# Recognition of a plant thioredoxin by a helical minibinder

An exposed leucine projects from a helix of thioredoxin O1, a mitochondrial-like protein from Pentapetalae. Prolines, valines and other leucines surround it, forming a nonpolar patch with a polar rim.

Target sequence: MTDCFTELPTTGSAENVALWSWLITGPSNIVSIESEEQFNTSLRKVQDESLPAIFYFTAVWCGPCRLLSPVIGQLSEKYPHVTTYKVDIDKEGLGNALSKLNIHSVPTLHFFQNGKKTSEVIGADVQRLKDTMEELYK

Starting design, a minibinder of 69 residues: GEEIYELLDEAERELKKRPGSDPKRQEAQEDFNFLTSILEVFEDLSEEIIEAIIEFLRELIRFLKAADQ

A model of the two together, with the target as the first chain:
Amino acid sequence: MTDCFTELPTTGSAENVALWSWLITGPSNIVSIESEEQFNTSLRKVQDESLPAIFYFTAVWCGPCRLLSPVIGQLSEKYPHVTTYKVDIDKEGLGNALSKLNIHSVPTLHFFQNGKKTSEVIGADVQRLKDTMEELYK
Amino acid sequence: GEEIYELLDEAERELKKRPGSDPKRQEAQEDFNFLTSILEVFEDLSEEIIEAIIEFLRELIRFLKAADQ
């Protein structure tokens, strides 16, 4: 009995975003941070496991972020081994972590290599963003 | 594609109508420069990004055309 496989190709229901997400088999290496606990856990994982990662700090009111976010999405597909953590600075409970990291503006990106922050981009500098990813994550 | 260049031309024309000291021009100029930098840096842009650029440009033009309030 293979009824779960026969349902997937024929359903185009716009009603169910969850169904749409598992119909899309392409990799997504972008993780939205929903809480301070998730942020701290993610940062600790990156450090403890010596992972390459990007922390992208953004906000809904950030005009350039509206365009930069999909650009980051397209760039991240080139480096599927690098997880990008999207952090909305207005999420409740993040204030202490953001202060410790000196996050004062958006967009801001922190680049980790071998579990350590090796670079950052402050502001919407697309050329520096692209060059930094190419330098660090080839 | 070609719709972006028509919108770019319109946005630039609207920018130039405002004096250099106009705060709306200064803000819009930064957004315009950011957008052109994306187009200069990337040769292949997804349809999602192209649509986002078009909408960004339409909002920028609307912002520049709006009466000062």

Every structure here is predicted, and every binding outcome is inferred from those structures without measurement.

The leucine is target L67. Binder residues F34, L35 and I38 meet it from helix 2, and I53 and F56 from helix 3. The loop between these helices sets F42 against target V71, L75, V126 and K130, while its backbone hydrogen-bonds to target Q74. Each candidate is made from the working design, the best so far, and compared with it.

## The loop and the helices around target L67

The first candidate carries L45P, at a binder loop position where leucine only grazes target Q74. With this substitution, the binder is predicted to bind about as before, and the starting design stays. Proline also grazes Q74, and binder F42 gains contact with that glutamine. The loop apparently has little use for the leucine side chain and tolerates a more constrained backbone here.

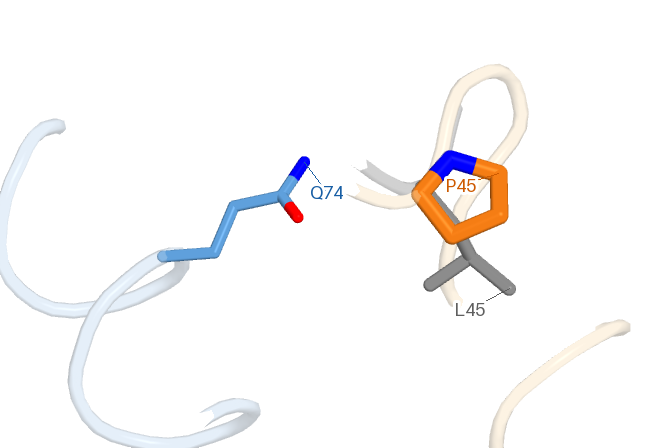
L45P beside target Q74, with the old side chain in gray, the new one in orange and the target residue in blue. Throughout, dashed lines are the polar contacts of just the one model drawn; the text goes by what most predictions agree on, which may be fewer bonds.

F34V and F56L replace two binder rings: F34 spans target P64, L67, L68, A124 and V126, and F56 rests on L67. In the model, the pair seems unfavorable to binding, and it is set aside. V34 reaches only target L67 and A124, while L56 meets R66 and L67. The pose shifts, bringing binder D31 and S37 into contact but drawing I49 off target V71 and I53 off L67. Losing the broad coverage of F34 is a plausible cause, although neither substitution is tested alone.

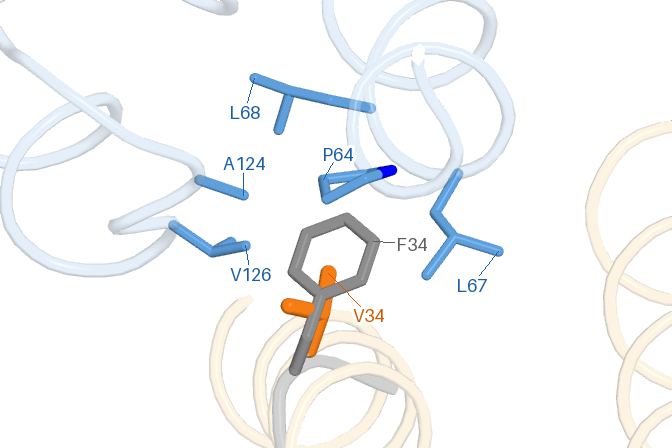
F34V among target P64, L67, L68, A124 and V126.

I38V removes one carbon from a binder side chain lying against target L67, V71 and V126. The computed verdict on binding is neutral, so the working design keeps I38. Valine gives up V71 but holds L67 and V126, which suggests that a smaller branched hydrocarbon covers enough of the patch.

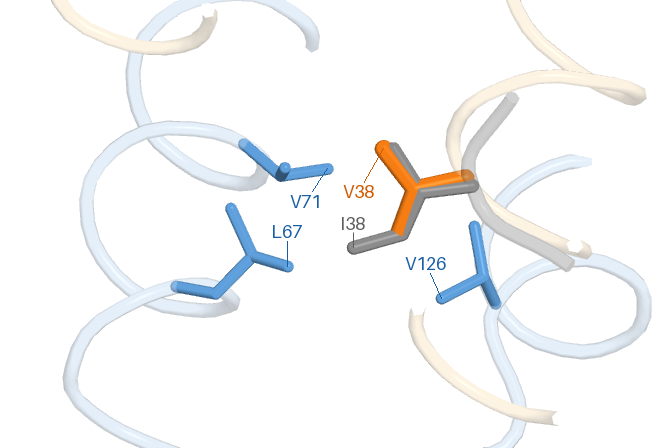
I38V with target L67, V71 and V126.

On binder helix 3, I53V shortens a side chain that touches target L67, and E59D shortens one that forms a salt bridge with target R66. The calculation suggests essentially unchanged binding, and neither is adopted. Both interactions survive, so these positions seem to allow some slack in length when their chemistry is preserved.

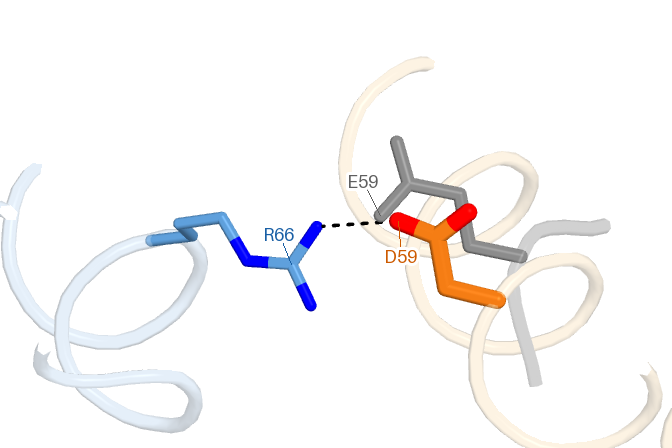
E59D beside target R66.

The next candidate introduces aromatic rings through L35W, S37F and A52Y. Binder L35 lies against target L67, while S37 and A52 only brush V126 and L67, respectively. Predicted affinity falls sharply, and the candidate is dropped. No reliable bound arrangement emerges, leaving no new contacts to inspect. The larger side chains may crowd the interface, but their individual effects are unknown.

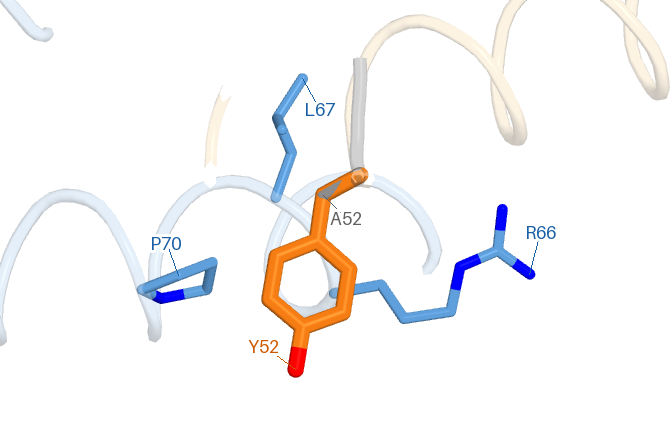
A52Y, overlaid on the earlier design's pose, with target R66, L67 and P70.

## The surface formed by target V71, L75 and V126

I38M, V41K and I53V arrive together. Binder I38 touches target L67, V71 and V126, and I53 touches L67. V41 sits against target V126, Q127 and K130, with a backbone hydrogen bond to K130. So altered, the binder is expected to bind far less readily; it cannot be placed with confidence and is discarded. I53V was tolerated earlier, which points toward the other substitutions. Lysine may be repelled by target K130, and flexible methionine may fit less snugly than a branched residue.

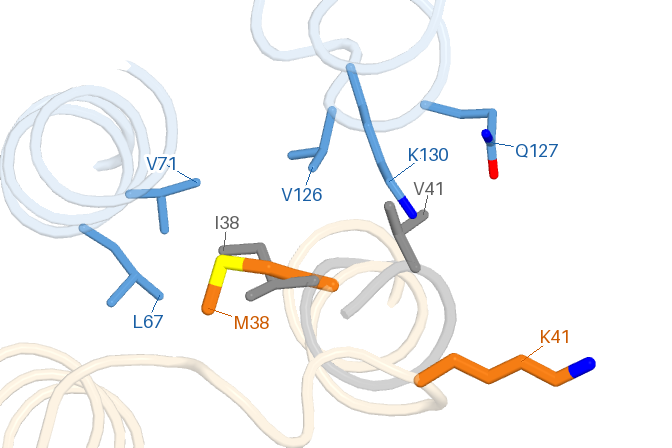
I38M and V41K, overlaid on the earlier pose, with target L67, V71, V126, Q127 and K130.

Another candidate combines D31M, F42P and L45S. Binder D31 and L45 skim target P64 and Q74, respectively, whereas F42 presses against V71, L75, V126 and K130. This combination appears strongly unfavorable to predicted binding and is not kept. The model finds no dependable pose. Proline at 42 is a reasonable suspect, since it removes much of a contacting side chain and restricts the backbone, though its companions may contribute.

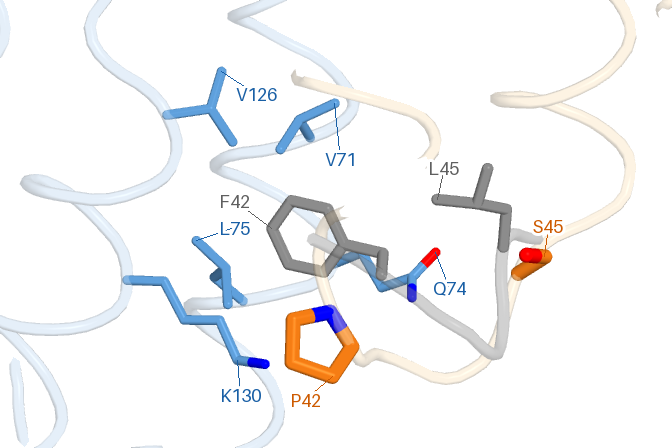
F42P and L45S, overlaid on the earlier pose, with target V71, Q74, L75, V126 and K130.

F42I alone exchanges that same binder ring for a branched aliphatic group. Here the computed binding verdict is strongly favorable, and the candidate becomes the working design. Isoleucine retains target V71, L75 and V126 and lets go of K130. Since no contact is gained, the contacts alone do not explain the improvement. A compact side chain may simply fit these aliphatic neighbors better than a broad, flat ring.

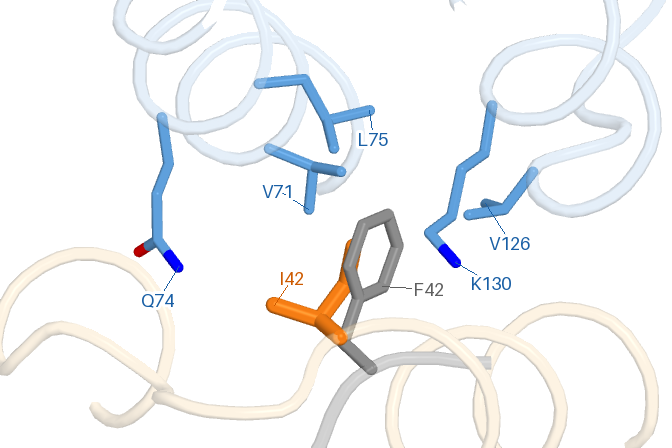
F42I among target V71, Q74, L75, V126 and K130.

I38S and I42Y put hydroxyl groups at two binder positions that share target V71 and V126, with I38 also touching L67 and I42 touching L75. Modelling suggests much poorer binding, and both isoleucines stay. No trustworthy complex is obtained. Serine probably leaves nonpolar surface uncovered, while tyrosine restores a bulky ring with a polar tip that could be costly to bury.

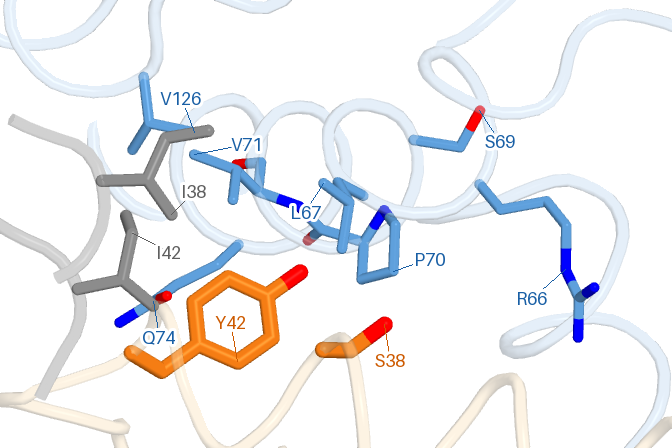
I42Y and I38S with target residues including L67, P70, V71, Q74 and V126.

## The rim at target P70 and Q74

I38V returns alongside E48D and A52Y. In the working design, binder I38 meets target L67, V71 and V126, E48 lies against P70, and A52 against L67. Predicted affinity worsens, so the set is rejected. V38 keeps only L67, D48 has no persistent contact, and Y52 merely skims target R66, L67 and P70. Because I38V alone was neutral in the starting design, the shorter reach at 48 or the poorly seated ring at 52 is the likelier cause.

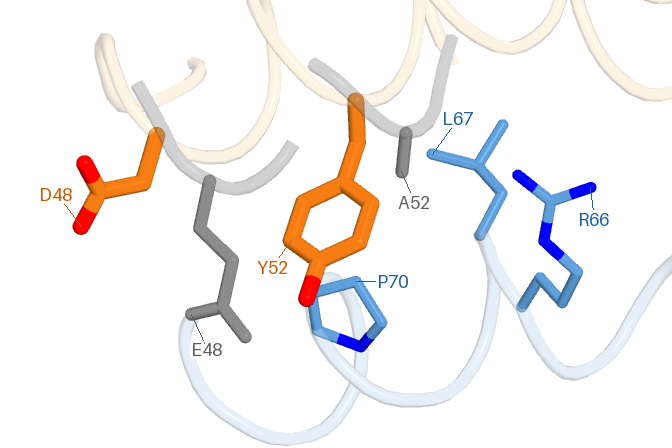
A52Y and E48D near target R66, L67 and P70.

D44L and E48V replace two binder acids with hydrocarbons. The backbone of D44 hydrogen-bonds to target Q74, and E48 rests on target P70. The binder is now predicted to bind less readily, and the working design stands. L44 preserves its backbone bond, but binder S46 loses its own to Q74, and V48 hardly reaches P70. An altered loop shape could be responsible, as could weaker contact with P70, a feature shared with the preceding candidate.

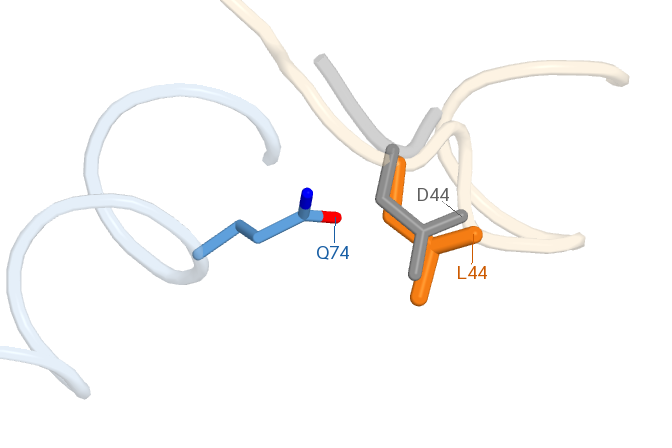
D44L beside target Q74.

## Helix 2 and the binder's outer surface

E30R reverses the charge of a binder residue with no lasting target contact, while I38V again trims the side chain on target L67, V71 and V126. In the model, the pair seems favorable to binding, and both enter the working design. R30 makes no steady contact either, and V38 touches only L67 in this structure, so the contacts do not account for the gain. The earlier neutrality of I38V hints at an indirect effect of E30R, perhaps through overall charge or helix stability.

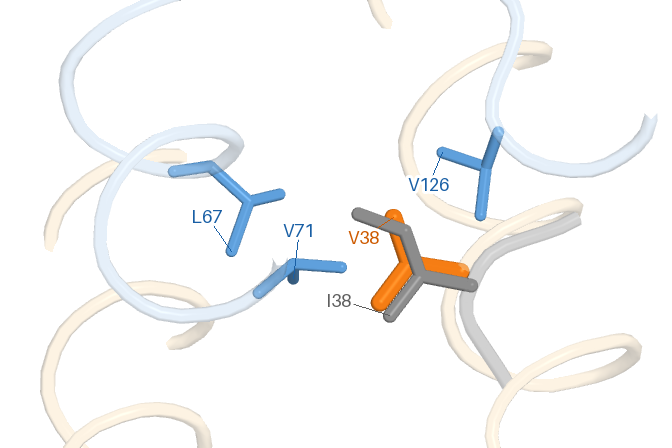
I38V with target L67, V71 and V126.

E2P, L35V and E51R follow. Binder L35 leans on target L67, whereas E2 in helix 1 and E51 in helix 3 have no stable target partner. The predicted verdict on binding is favorable, and all three are carried forward. P2 and R51 remain without partners, V35 only brushes L67, and the backbone of binder E43 gains a hydrogen bond to target Q74. That bond may help, as may the further loss of negative charge, but no single substitution can take the credit.

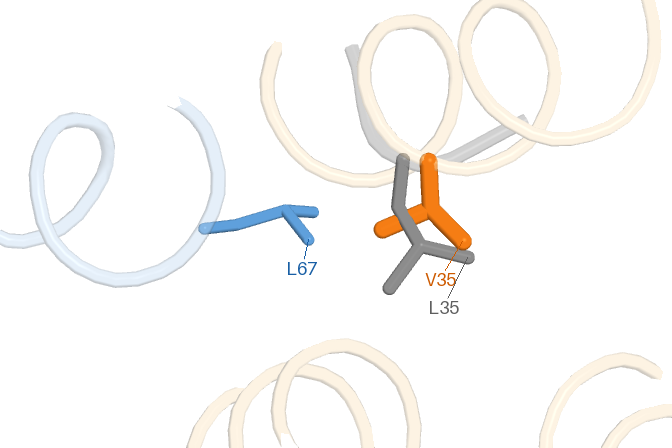
L35V beside target L67.

## The loop backbone at target Q74

E43A removes the acidic side chain from the binder residue whose backbone has just engaged target Q74. The calculation points to about the same binding, and E43 stays. Alanine makes no persistent target contact, which suggests that this particular hydrogen bond is dispensable and is unlikely to explain the preceding gain by itself.

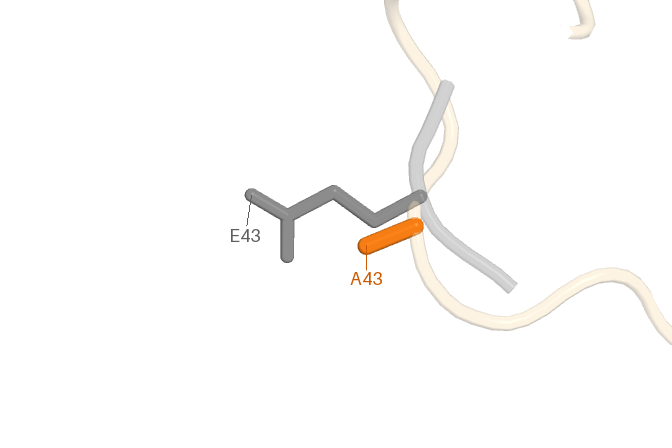
E43A in the binder, with no target residue near enough to be drawn.

L45P is tried in the current working design, where binder L45 still only grazes target Q74. Predicted affinity is roughly maintained, and leucine is retained. Proline makes the same glancing contact. Similar results in two backgrounds support the view that this side chain contributes little to recognition.

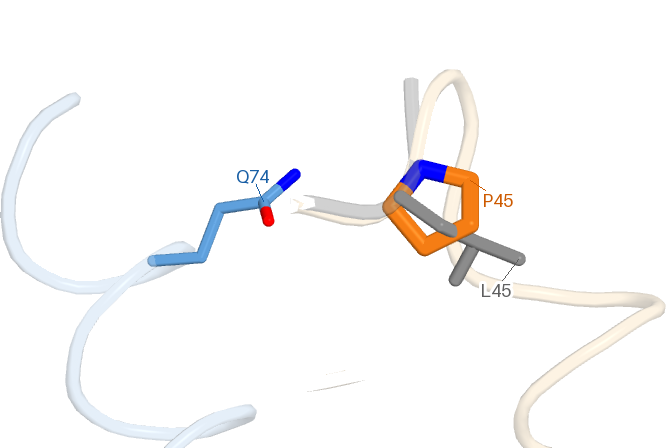
L45P next to target Q74.

V35R and E43D alter a binder residue at the edge of target L67 and another whose backbone bonds to target Q74. With both in place, the binder is expected to bind far less readily, and the candidate is discarded. Its position on the target is uncertain. Since position 43 tolerates alanine, a long, charged arginine beside the nonpolar patch is the more likely problem, although aspartate could also disturb the loop.

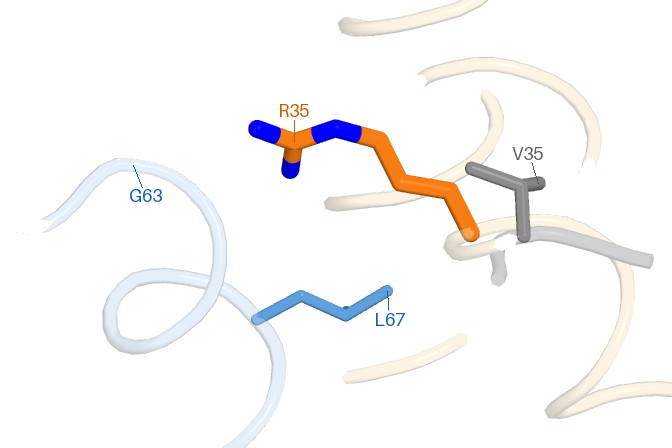
V35R near target G63 and L67.

## The end of helix 2 at target Q127 and K130

V41F enlarges the binder residue against target V126, Q127 and K130, while I49S shrinks the one against P70, V71 and Q74. The pair appears unfavorable to modelled binding and is not adopted. F41 reaches target V71, Q74, L75, V126 and K130, and its backbone bond moves from K130 to Q74. S49 scarcely meets P70.

Elsewhere, binder S37, I42 and A52 gain target V126, Q74 and R66, respectively, but I42 loses L75 and V126, and V38 loses L67. The ring seems to displace I42 while serine weakens the hold of helix 3, so the new contacts may come at the expense of better ones.

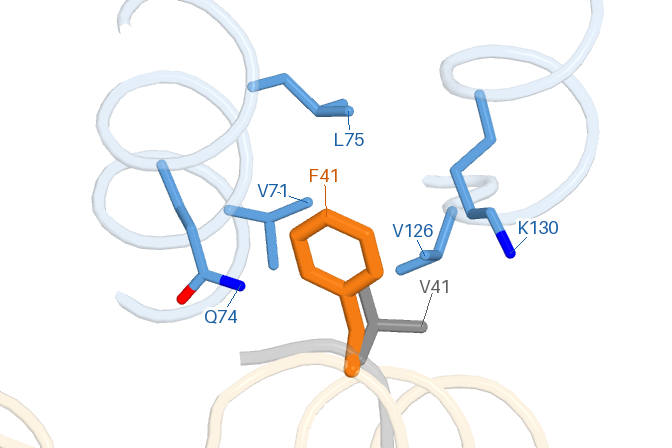
V41F, with the old binder overlaid on the new pose, among target V71, Q74, L75, V126 and K130.

V41Y alone places a different ring at this binder position, where valine touches target V126, Q127 and K130. The computed binding verdict is neutral, and valine stays. Tyrosine lies against Q127, hydrogen-bonds to it and keeps the backbone bond to K130, but no longer packs against V126 or K130. The polar interaction may offset the lost packing, and size alone is evidently no obstacle here.

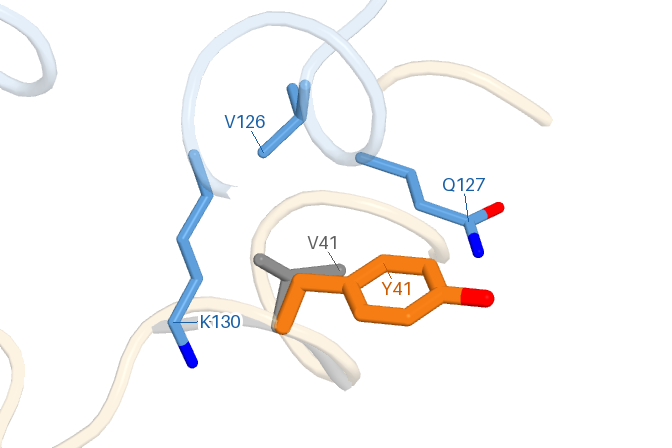
V41Y with target V126, Q127 and K130.

V38D, V41M and I53W alter both contacting helices. Binder V38 now rests on target L67 and V71, V41 on V126, Q127 and K130, and I53 on L67. Predicted affinity drops steeply, and the working design is unchanged. The model gives no credible placement. Burying aspartate among hydrocarbons is probably costly, and tryptophan may crowd L67, but the three effects cannot be separated.

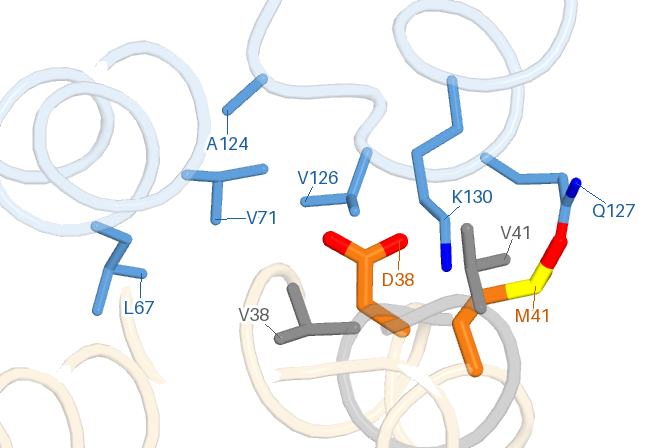
V41M and V38D with target L67, V71, A124, V126, Q127 and K130.

## The interface as a whole

The best design overall carries E2P, E30R, L35V, I38V, F42I and E51R. It is predicted to bind far better than the starting design, with a confidently modelled interface.

Final sequence: GPEIYELLDEAERELKKRPGSDPKRQEAQRDFNFVTSVLEVIEDLSEEIIRAIIEFLRELIRFLKAADQ

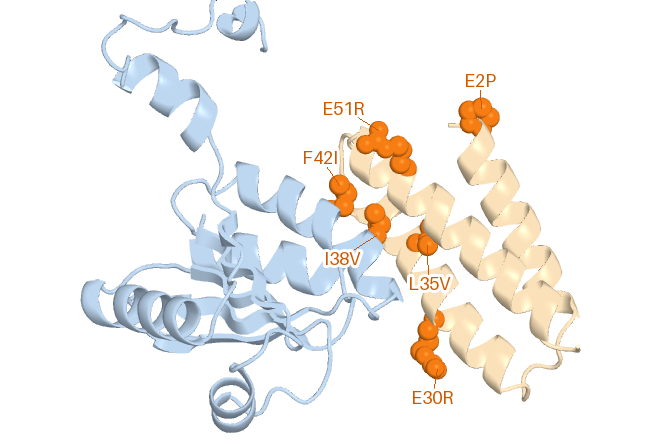
The final complex, with the target in pale blue, the binder in pale orange and side chains that differ from the start as orange spheres.

The predictions favor a close-fitting nonpolar cover over target L67, V71, L75 and V126. The clearest preference is for isoleucine over phenylalanine at binder position 42. Position 38 accepts isoleucine or valine, and 41 accepts valine or tyrosine. The favored designs also keep aromatic F34 and F56, branched I49, small A52 and I53, where valine is tolerated too, although the evidence for these comes from combined substitutions.

At the rim, the favored designs offer backbone hydrogen bonds from binder positions 44 and 46 to target Q74 and from 41 to K130, with E48 reaching target P70. Binder positions 43 and 45 tolerate alanine and proline, respectively. Replacing outer glutamates at 30 and 51 with arginine accompanies better predicted binding, for reasons the contacts leave open.

The predictions disfavor combinations that put polar or charged groups at binder position 38, positive charges at 35 or 41, proline or tyrosine at 42, or bulky rings at 35, 37, 52 or 53, as well as those that shrink F34, F56 or I49. On this surface, they reward a compact hydrophobic fit more than added bulk.